The starting design is a 122-residue nanobody that sits with its CDR2 loop along a strand of its target, small ribosomal subunit protein uS10, and its CDR3 loop against a neighbouring helix. All structures and binding outcomes here are computed predictions, not laboratory measurements.

Target sequence: MSLASRRKVRIRLYGTNPADLDQVAREIVDLAKKMGVAVRGPIPLPTKRLMVTVRRAPSGQGYHTFDHWELRISKRLIDIEASERVLRRLMTIRVPDTVKIELQLI

Starting design: QVQLQESGGGLVQPGGSLRLSCAASGFEDLGSALSWVRQAPGEGREWVSAITWSGGIYVYADSVKGRFTIARDNVKNTLYLLMDSLKSDDTAVYYCARADIFRPRLSAFDIWGQGTQVTVSS

Predicted structure:
């Protein structure tokens, strides 16, 4: 016997460009509102900072120096009420290369 | 017209790693998702992970989250499943499949590869 259940999709958005990230987040929220489903967020999460250390190529000095590159990953969280219809519509969202979206069904 | 070919399976010890590949040809549907599905001996098929054709949206089953990584190479039209920290429970035939939704009933998968065997054994 199927009970009325409220399934949620947790949407984690990651990006190196906060403007692109927020634009995609707005599209997701607007989609949810247009479909009449409950939505919470976008909630900004702490930015992840990754340090990448690389050895600088020698330029005639005869010793090694290092460059440090910082990669900043902005994060947003959106929770929406889920159905197969909502998930199908999420698949049509244009996602720029600077943004990745991980879905979690709860 | 759409064809899926898996490769990369093999025998590996617990804790080991493998990379599965799925070569896809004839894909022109940007709304499609590609999935990995596995079937352990004597069991039904279990959905593992999916990624959109664009590569921007992905999802994992709880049983593999944190250990498996799905990725797509848009130049080679190839789907990958990088499997780390393999356990005996991961022993299965792994299939690449196309579906038009993430949480499919298996009957909604319209295109399947032939499968590649992964065996995790000490």
């Amino acid at each position: 016997m199927s009970l009325a259940s409220r399934r949620k999709v947790r949407i984690r958005l990651y990006g190196t460009n906060p403007a692109d990230l927020d634009q995609v987040a707005r599209e997701i929220v607007d989609l949810a509102k247009k479909m009449g489903v409950a939505v919470r967020g976008p909630i900004p999460l702490p930015t992840k900072r990754l340090m990448v250390t690389v050895r600088r190529a020698p330029s005639g000095q005869g010793y090694h120096t290092f460059d440090h590159w910082e990669l900043r990953i902005s994060k947003r969280l959106i929770d929406i009420e889920a159905s197969e219809r909502v998930l199908r519509r999420l698949m049509t969202i244009r996602v720029p290369d600077t943004v990745k979206i991980e879905l979690q069904l709860i | 017209q759409v064809q899926l070919q898996e490769s990369g399976g093999g025998l590996v010890q617990p804790g080991g790693s493998l990379r599965l590949s799925c070569a896809a040809s004839g894909f022109e549907d940007l709304g499609s998702a590609l999935s990995w599905v596995r079937q352990a001996p004597g069991e039904g098929r279990e959905w593992v992970s999916a990624i959109t054709w664009s590569g921007g949206i992905y999802v994992y089953a709880d049983s593999v989250k944190g250990r498996f990584t799905i990725a797509r190479d848009n130049v080679k039209n190839t789907l990958y499943l990088l499997m780390d920290s393999l356990k005996s429970d991961d022993t299965a035939v792994y299939y690449c499949a196309r579906a038009d939704i993430f949480r499919p009933r298996l009957s909604a998968f319209d295109i399947w590869g032939q499968g590649t065997q992964v065996t995790v054994s000490s």

Numbering is sequential along each chain rather than by an antibody scheme. In CDR2, binder Gly56 and Tyr58 form backbone-to-backbone hydrogen bonds with target Ile101, and Tyr58 also pairs with target Leu103. Binder Ile57 and Val59 lean on that leucine, while binder Thr52 and Phe102 cover target Met91. Salt bridges join binder Asp100 to target Arg88, and binder Lys65 to target Glu102.

Each mutant is built on and compared with the template, the best design so far. All replacements are in the binder.

## Mutant 1

Q: Do tyrosine 58 to glutamate and valine 59 to isoleucine push predicted affinity up or down?

A: Down, a long way. In the template, the Tyr58 ring lies against target Ile101 and Glu102, and Val59 touches target Leu103. The mutant cannot be placed reliably. Glutamate may be repelled by target Glu102, but the two replacements are not tested separately.

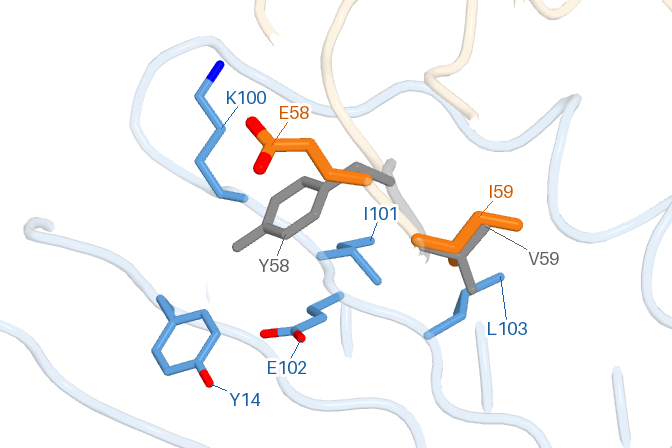
Tyrosine 58 to glutamate and valine 59 to isoleucine, overlaid on the template's pose near target Ile101, Glu102 and Leu103, with old side chains gray, new ones orange and target residues blue. In every panel, a dashed line is a polar contact in that particular model; the description keeps to bonds found in a majority of the models.

## Mutant 2

Q: What do you predict tyrosine 58 to threonine and valine 59 to tyrosine do to target engagement?

A: Probably much weaker engagement. No dependable binding arrangement emerges. Moving the aromatic ring along by one residue may fail because neighbouring side chains in a strand point opposite ways, so position 59 cannot easily cover target Glu102.

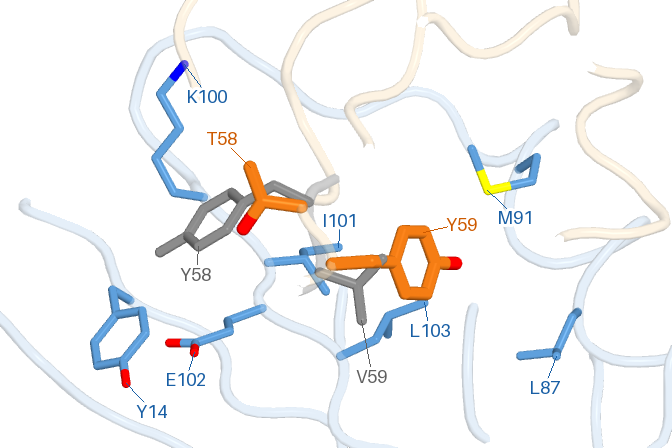
Tyrosine 58 to threonine and valine 59 to tyrosine, overlaid on the template's pose near target Met91, Glu102 and Leu103.

## Mutant 3

Q: With isoleucine 57 to phenylalanine and tyrosine 58 to alanine, does the binder gain or lose modelled affinity?

A: It is predicted to lose a great deal. The template's Ile57 nestles among target Val95, Ile101 and Leu103, whereas the mutant's position is uncertain. Phenylalanine might crowd that patch, and alanine offers little of the tyrosine's packing surface.

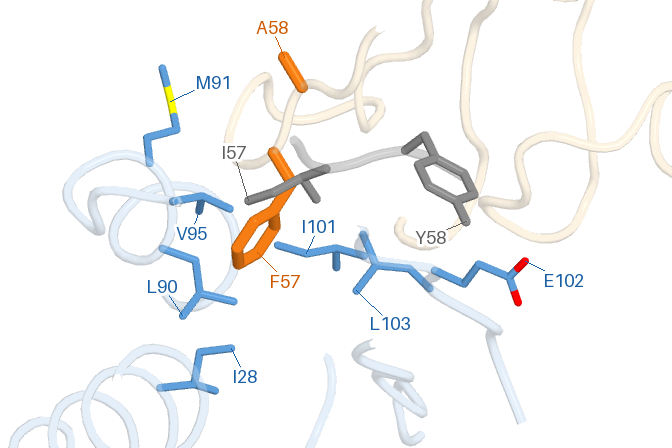
Isoleucine 57 to phenylalanine and tyrosine 58 to alanine, with target Val95, Ile101, Glu102 and Leu103.

## Mutant 4

Q: Is predicted binding impaired by tyrosine 58 to leucine?

A: Yes, severely, and the model no longer settles on a pose. This single replacement shows that position 58 matters in itself. Hydrophobicity alone seems insufficient: the flat ring over target Ile101 and Glu102 may steady the backbone pairing beneath it.

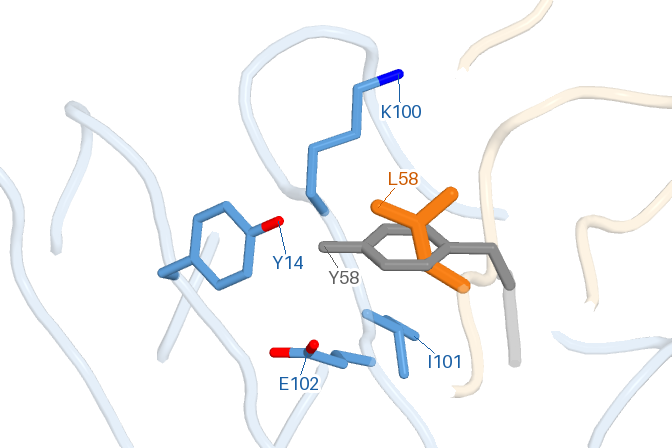
Tyrosine 58 to leucine, with target Tyr14, Lys100, Ile101 and Glu102.

## Mutant 5

Q: How would you characterise the effect of glycine 56 to isoleucine?

A: Unfavourable: computed binding suffers. Gly56 bonds to the backbone of target Ile101, but the mutant yields no trustworthy contacts. Isoleucine branches close to the main chain and may resist the shape this loop needs.

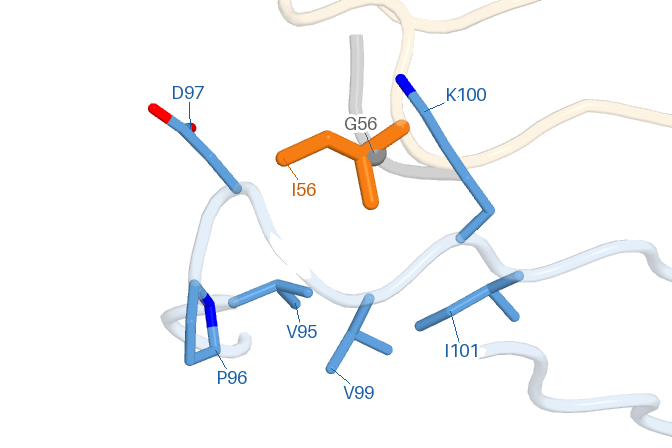
Glycine 56 to isoleucine, with target Val95, Pro96, Val99 and Ile101.

## Mutant 6

Q: Do threonine 52 to valine and tyrosine 58 to valine impair modelled binding?

A: Yes, the predicted loss is large. Thr52 rests on target Met91 in the template, and the mutant is too uncertainly placed to tell whether valine does likewise. Losing the Tyr58 ring could suffice to explain the result, leaving the effect at position 52 unknown.

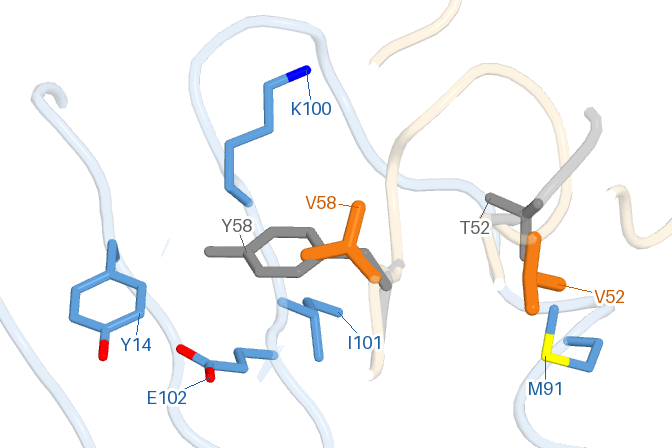
Threonine 52 to valine and tyrosine 58 to valine, overlaid on the template's pose near target Met91, Ile101 and Glu102.

## Mutant 7

Q: In your opinion, does glycine 56 to asparagine move predicted affinity up or down?

A: Up, and this mutant becomes the template. Asn56 keeps glycine's backbone bond to target Ile101, adds packing against target Val95, and hydrogen-bonds to the backbone of target Val99. A small amide, able to donate and accept hydrogen bonds, appears to suit this exposed stretch of main chain.

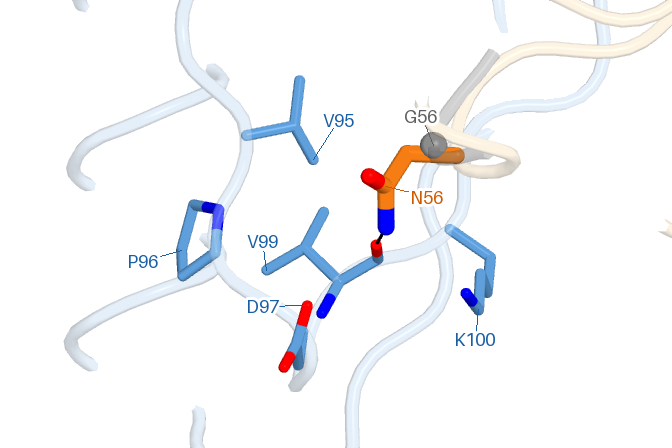
Glycine 56 to asparagine, with target Val95, Pro96, Asp97 and Val99.

## Mutant 8

Q: What consequence do you expect from asparagine 56 to tryptophan and tyrosine 58 to isoleucine?

A: Probably far weaker engagement. No convincing complex forms in the model. The mutant gives up both the amide near target Val99 and the ring over target Glu102, and tryptophan may also be too bulky here.

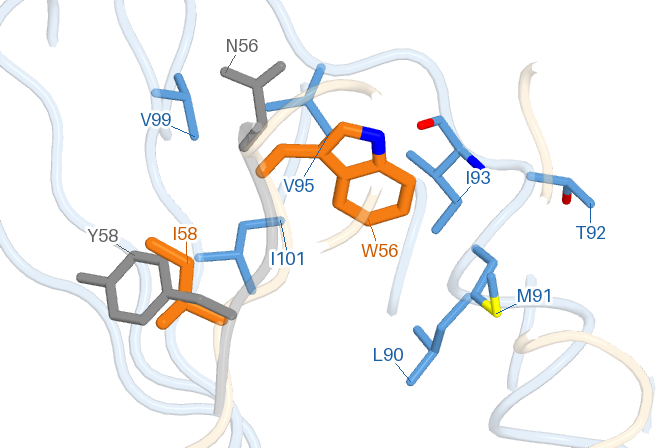
Asparagine 56 to tryptophan and tyrosine 58 to isoleucine, overlaid on the template's pose near target Met91, Val95, Val99 and Ile101.

## Mutant 9

Q: Is computed affinity gained or lost with asparagine 56 to leucine and valine 59 to isoleucine?

A: It is predicted to be lost in part. Leu56 keeps the backbone pairing and touches target Val95, Asp97 and Lys100, but the hydrogen bond to target Val99 disappears. Ile59 meets target Leu103 as valine does. Extra packing seemingly cannot replace the polar contact, though Ile59 may share responsibility.

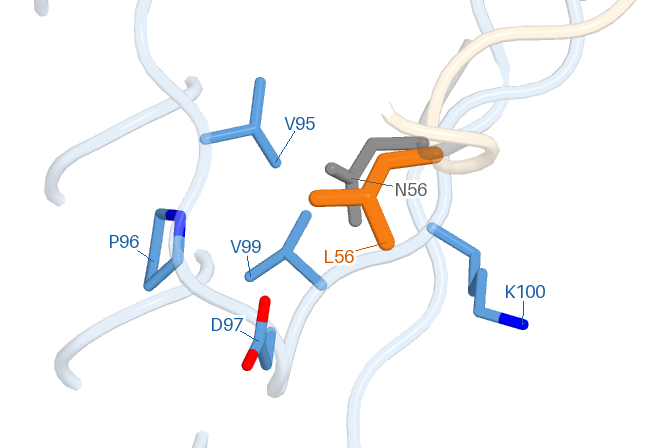
Asparagine 56 to leucine, with target Val95, Asp97, Val99 and Lys100.

## Mutant 10

Q: Is modelled binding harmed by serine 32 to threonine and arginine 103 to asparagine?

A: No, it is predicted to be roughly preserved, and the template stays. Ser32 in CDR1 only grazes target Met91, and Thr32 makes no lasting contact. Binder Arg103 has no steady partner in this template, whereas Asn103 reaches target Leu87. These small shifts may be negligible or may cancel.

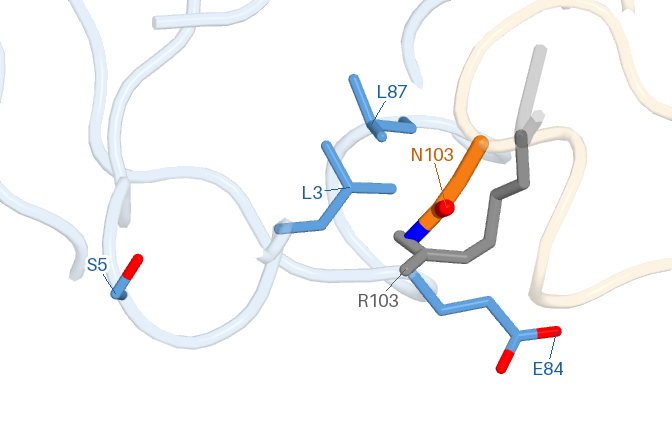
Arginine 103 to asparagine, with target Leu3, Ser5, Glu84 and Leu87.

## Mutant 11

Q: How would you describe the effect of glycine 55 to glutamine and arginine 103 to lysine?

A: Very unfavourable: predicted binding drops sharply. Gly55 merely brushes target Lys100 and binder Arg103 holds nothing steadily, so contacts do not explain why the pose becomes unreliable. Perhaps the CDR2 turn needs backbone angles that glycine adopts most easily.

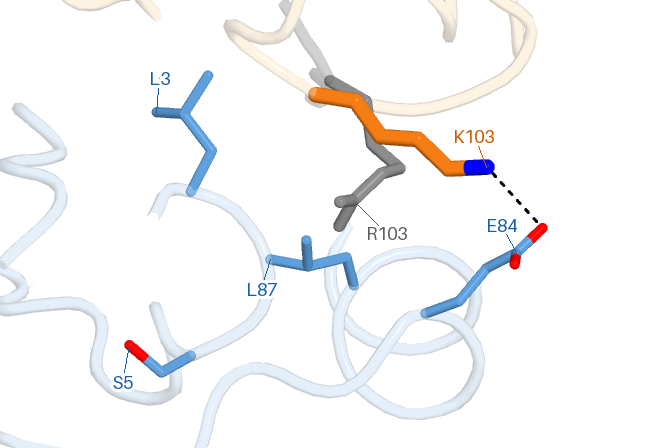
Arginine 103 to lysine, with target Leu3, Ser5, Glu84 and Leu87.

## Mutant 12

Q: Do alanine 33 to tryptophan and phenylalanine 102 to leucine impair computed binding?

A: Yes, it is impaired in the model. Trp33 covers target Met91 and Leu103, where alanine hardly reaches Met91. Those are Phe102's partners in the template, and Leu102 now only skims target Leu103 and Leu105. Binder Ile57 also loses target Val95. Tryptophan may be displacing existing contacts rather than adding to them.

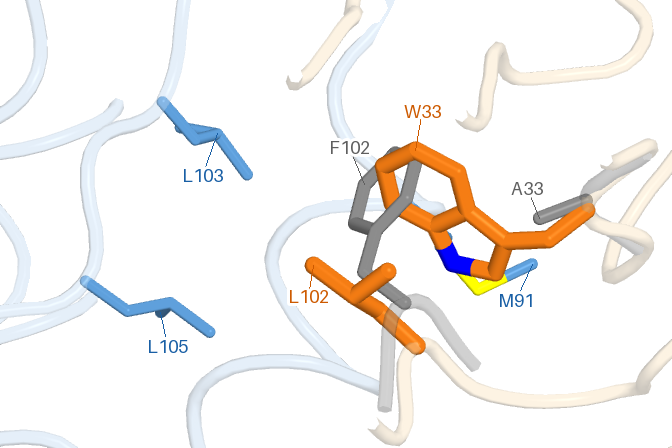
Alanine 33 to tryptophan and phenylalanine 102 to leucine, with target Met91, Leu103 and Leu105.

## Mutant 13

Q: Which way do asparagine 56 to phenylalanine and tyrosine 58 to arginine push expected affinity?

A: Steeply down. Arginine could in principle pair with target Glu102, but no credible pose supports that. Losing the tyrosine's packing there, together with the asparagine's bond to target Val99, is a likely explanation.

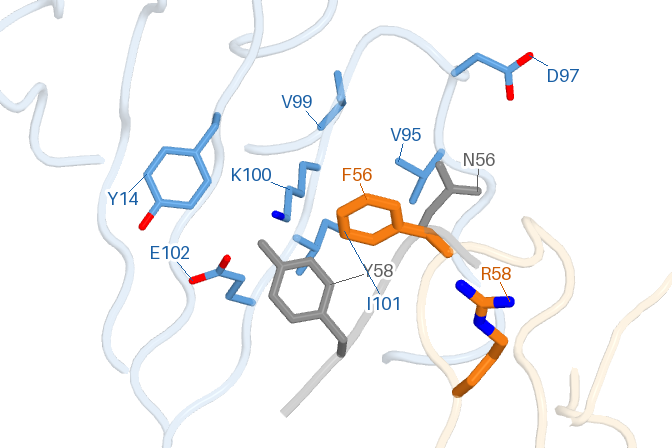
Asparagine 56 to phenylalanine and tyrosine 58 to arginine, with target Val95, Val99, Ile101 and Glu102.

## Mutant 14

Q: What is your forecast for valine 59 to alanine and isoleucine 101 to histidine?

A: Probably weaker engagement. Ala59 still touches target Leu103. The template's Ile101 lies along the target helix at Glu84, Arg88 and Met91, while His101 scarcely reaches Arg88. Lost helix packing is a plausible cause, although the smaller residue at 59 may contribute.

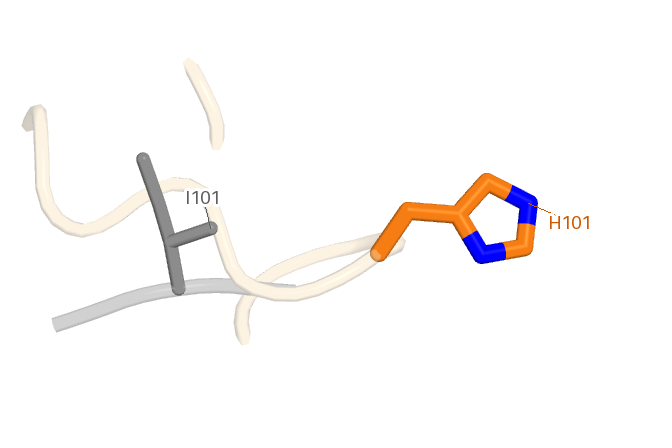
Isoleucine 101 to histidine, with the template overlaid on the mutant's pose and no target residue near enough to draw.

## Mutant 15

Q: Does the phenylalanine 102 to isoleucine mutant gain or lose predicted affinity?

A: Neither, to any clear degree, so the template stays. Ile102 keeps target Met91 but trades target Leu103 for Leu87 and Arg88. Binder Arg103 gains a salt bridge to target Glu84, and binder Ile57 swaps target Val95 for Met91. Meanwhile binder Ile101 lets go of target Glu84 and Arg88. Gains and losses appear to balance.

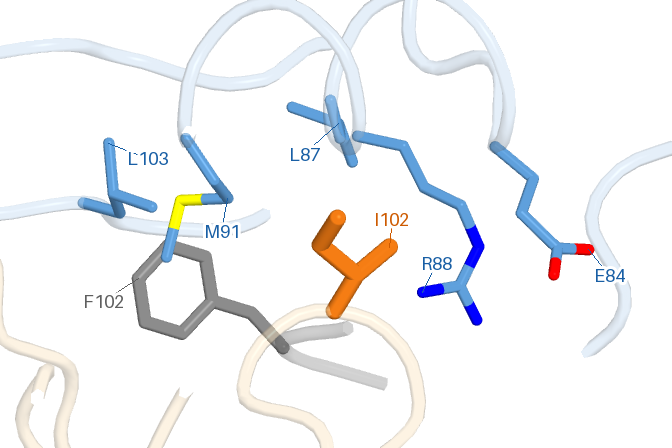
Phenylalanine 102 to isoleucine, with target Leu87, Arg88, Met91 and Leu103.

## Mutant 16

Q: Is computed binding impaired by asparagine 56 to aspartate?

A: Yes, greatly, and the binder's placement becomes doubtful. Aspartate has nearly asparagine's shape, but its charged side chain cannot donate a hydrogen bond to a backbone carbonyl such as that of target Val99. Nearby target Asp97 may also repel it.

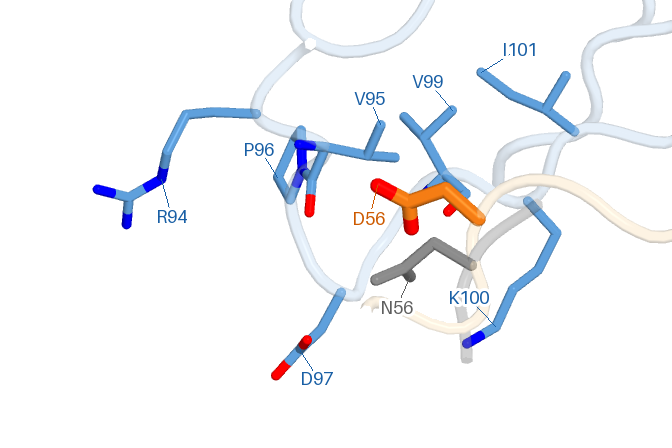
Asparagine 56 to aspartate, overlaid on the template's pose near target Val95, Asp97 and Val99.

## Mutant 17

Q: How would you characterise phenylalanine 102 to leucine together with arginine 103 to histidine?

A: Favourable: predicted binding improves, and both replacements enter the template. Leu102 retains phenylalanine's contacts with target Met91 and Leu103, while His103 settles against target Leu87 and Leu105, where arginine has no stable hold. That added packing may help, but neither replacement is isolated. Leucine's fit here suggests that Trp33 is the main difficulty in mutant 12.

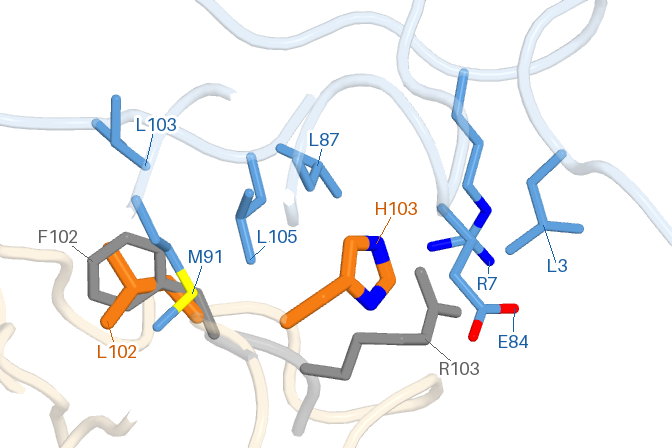
Phenylalanine 102 to leucine and arginine 103 to histidine, with target Leu87, Met91, Leu103 and Leu105.

## Mutant 18

Q: Do leucine 30 to serine and histidine 103 to serine impair modelled binding?

A: No, they improve it in the prediction, and both are carried forward. Leu30 has only a glancing contact with target Met91, and Ser30 has none that persists. Ser103 exchanges histidine's packing for a hydrogen bond to target Glu84, and binder Asn56 gains one to the backbone of target Pro96. These bonds may explain the gain, though the credit cannot be divided between the replacements.

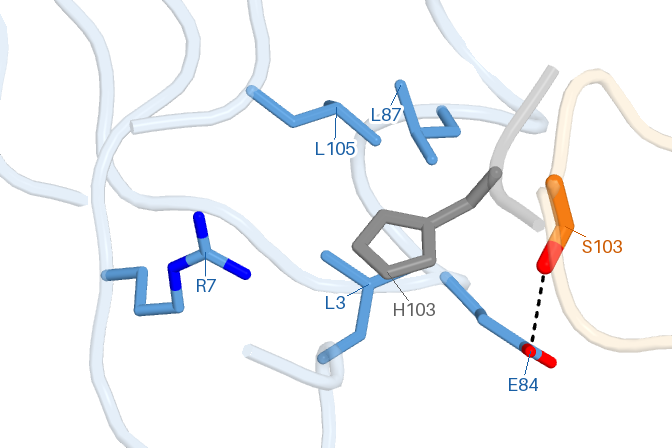
Histidine 103 to serine, with target Glu84, Leu87 and Leu105.

## The best design and its lessons

Mutant 18 ranks highest, with far better predicted binding than the start. It differs from the start at Ser30, Asn56, Leu102 and Ser103, and its interface is modelled with confidence.

Final design: QVQLQESGGGLVQPGGSLRLSCAASGFEDSGSALSWVRQAPGEGREWVSAITWSGNIYVYADSVKGRFTIARDNVKNTLYLLMDSLKSDDTAVYYCARADILSPRLSAFDIWGQGTQVTVSS

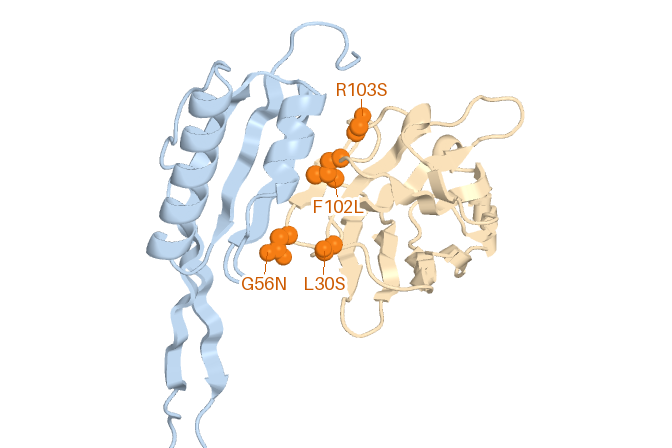
The whole final complex, with the target pale blue, the binder pale orange and side chains that differ from the start as orange spheres.

The predictions favour a CDR2 that pairs its backbone with target Ile101 and Leu103. Keep binder Tyr58, since every mutant lacking it fares far worse, and flank it with aliphatic Ile57 and Val59. At binder position 56, a neutral amide that bonds to the target's backbone does best. Keeping Gly55 is prudent, although it is never replaced alone.

In CDR3, the predictions favour binder Ile101 against the helix and a hydrophobic residue at 102 over target Met91, where phenylalanine, isoleucine and leucine all fit. Binder position 103 is more permissive, with serine bonded to target Glu84 in the best design. That design also has salt bridges from binder Lys65, Asp100 and Arg105 to target Glu102, Arg88 and Glu84 respectively, though no mutant tests them.

The predictions argue against replacing binder Tyr58 or putting a negative charge or bulky hydrophobic group at 56. More tentatively, because the evidence comes from paired replacements, they also discourage tryptophan at binder position 33 and histidine at 101.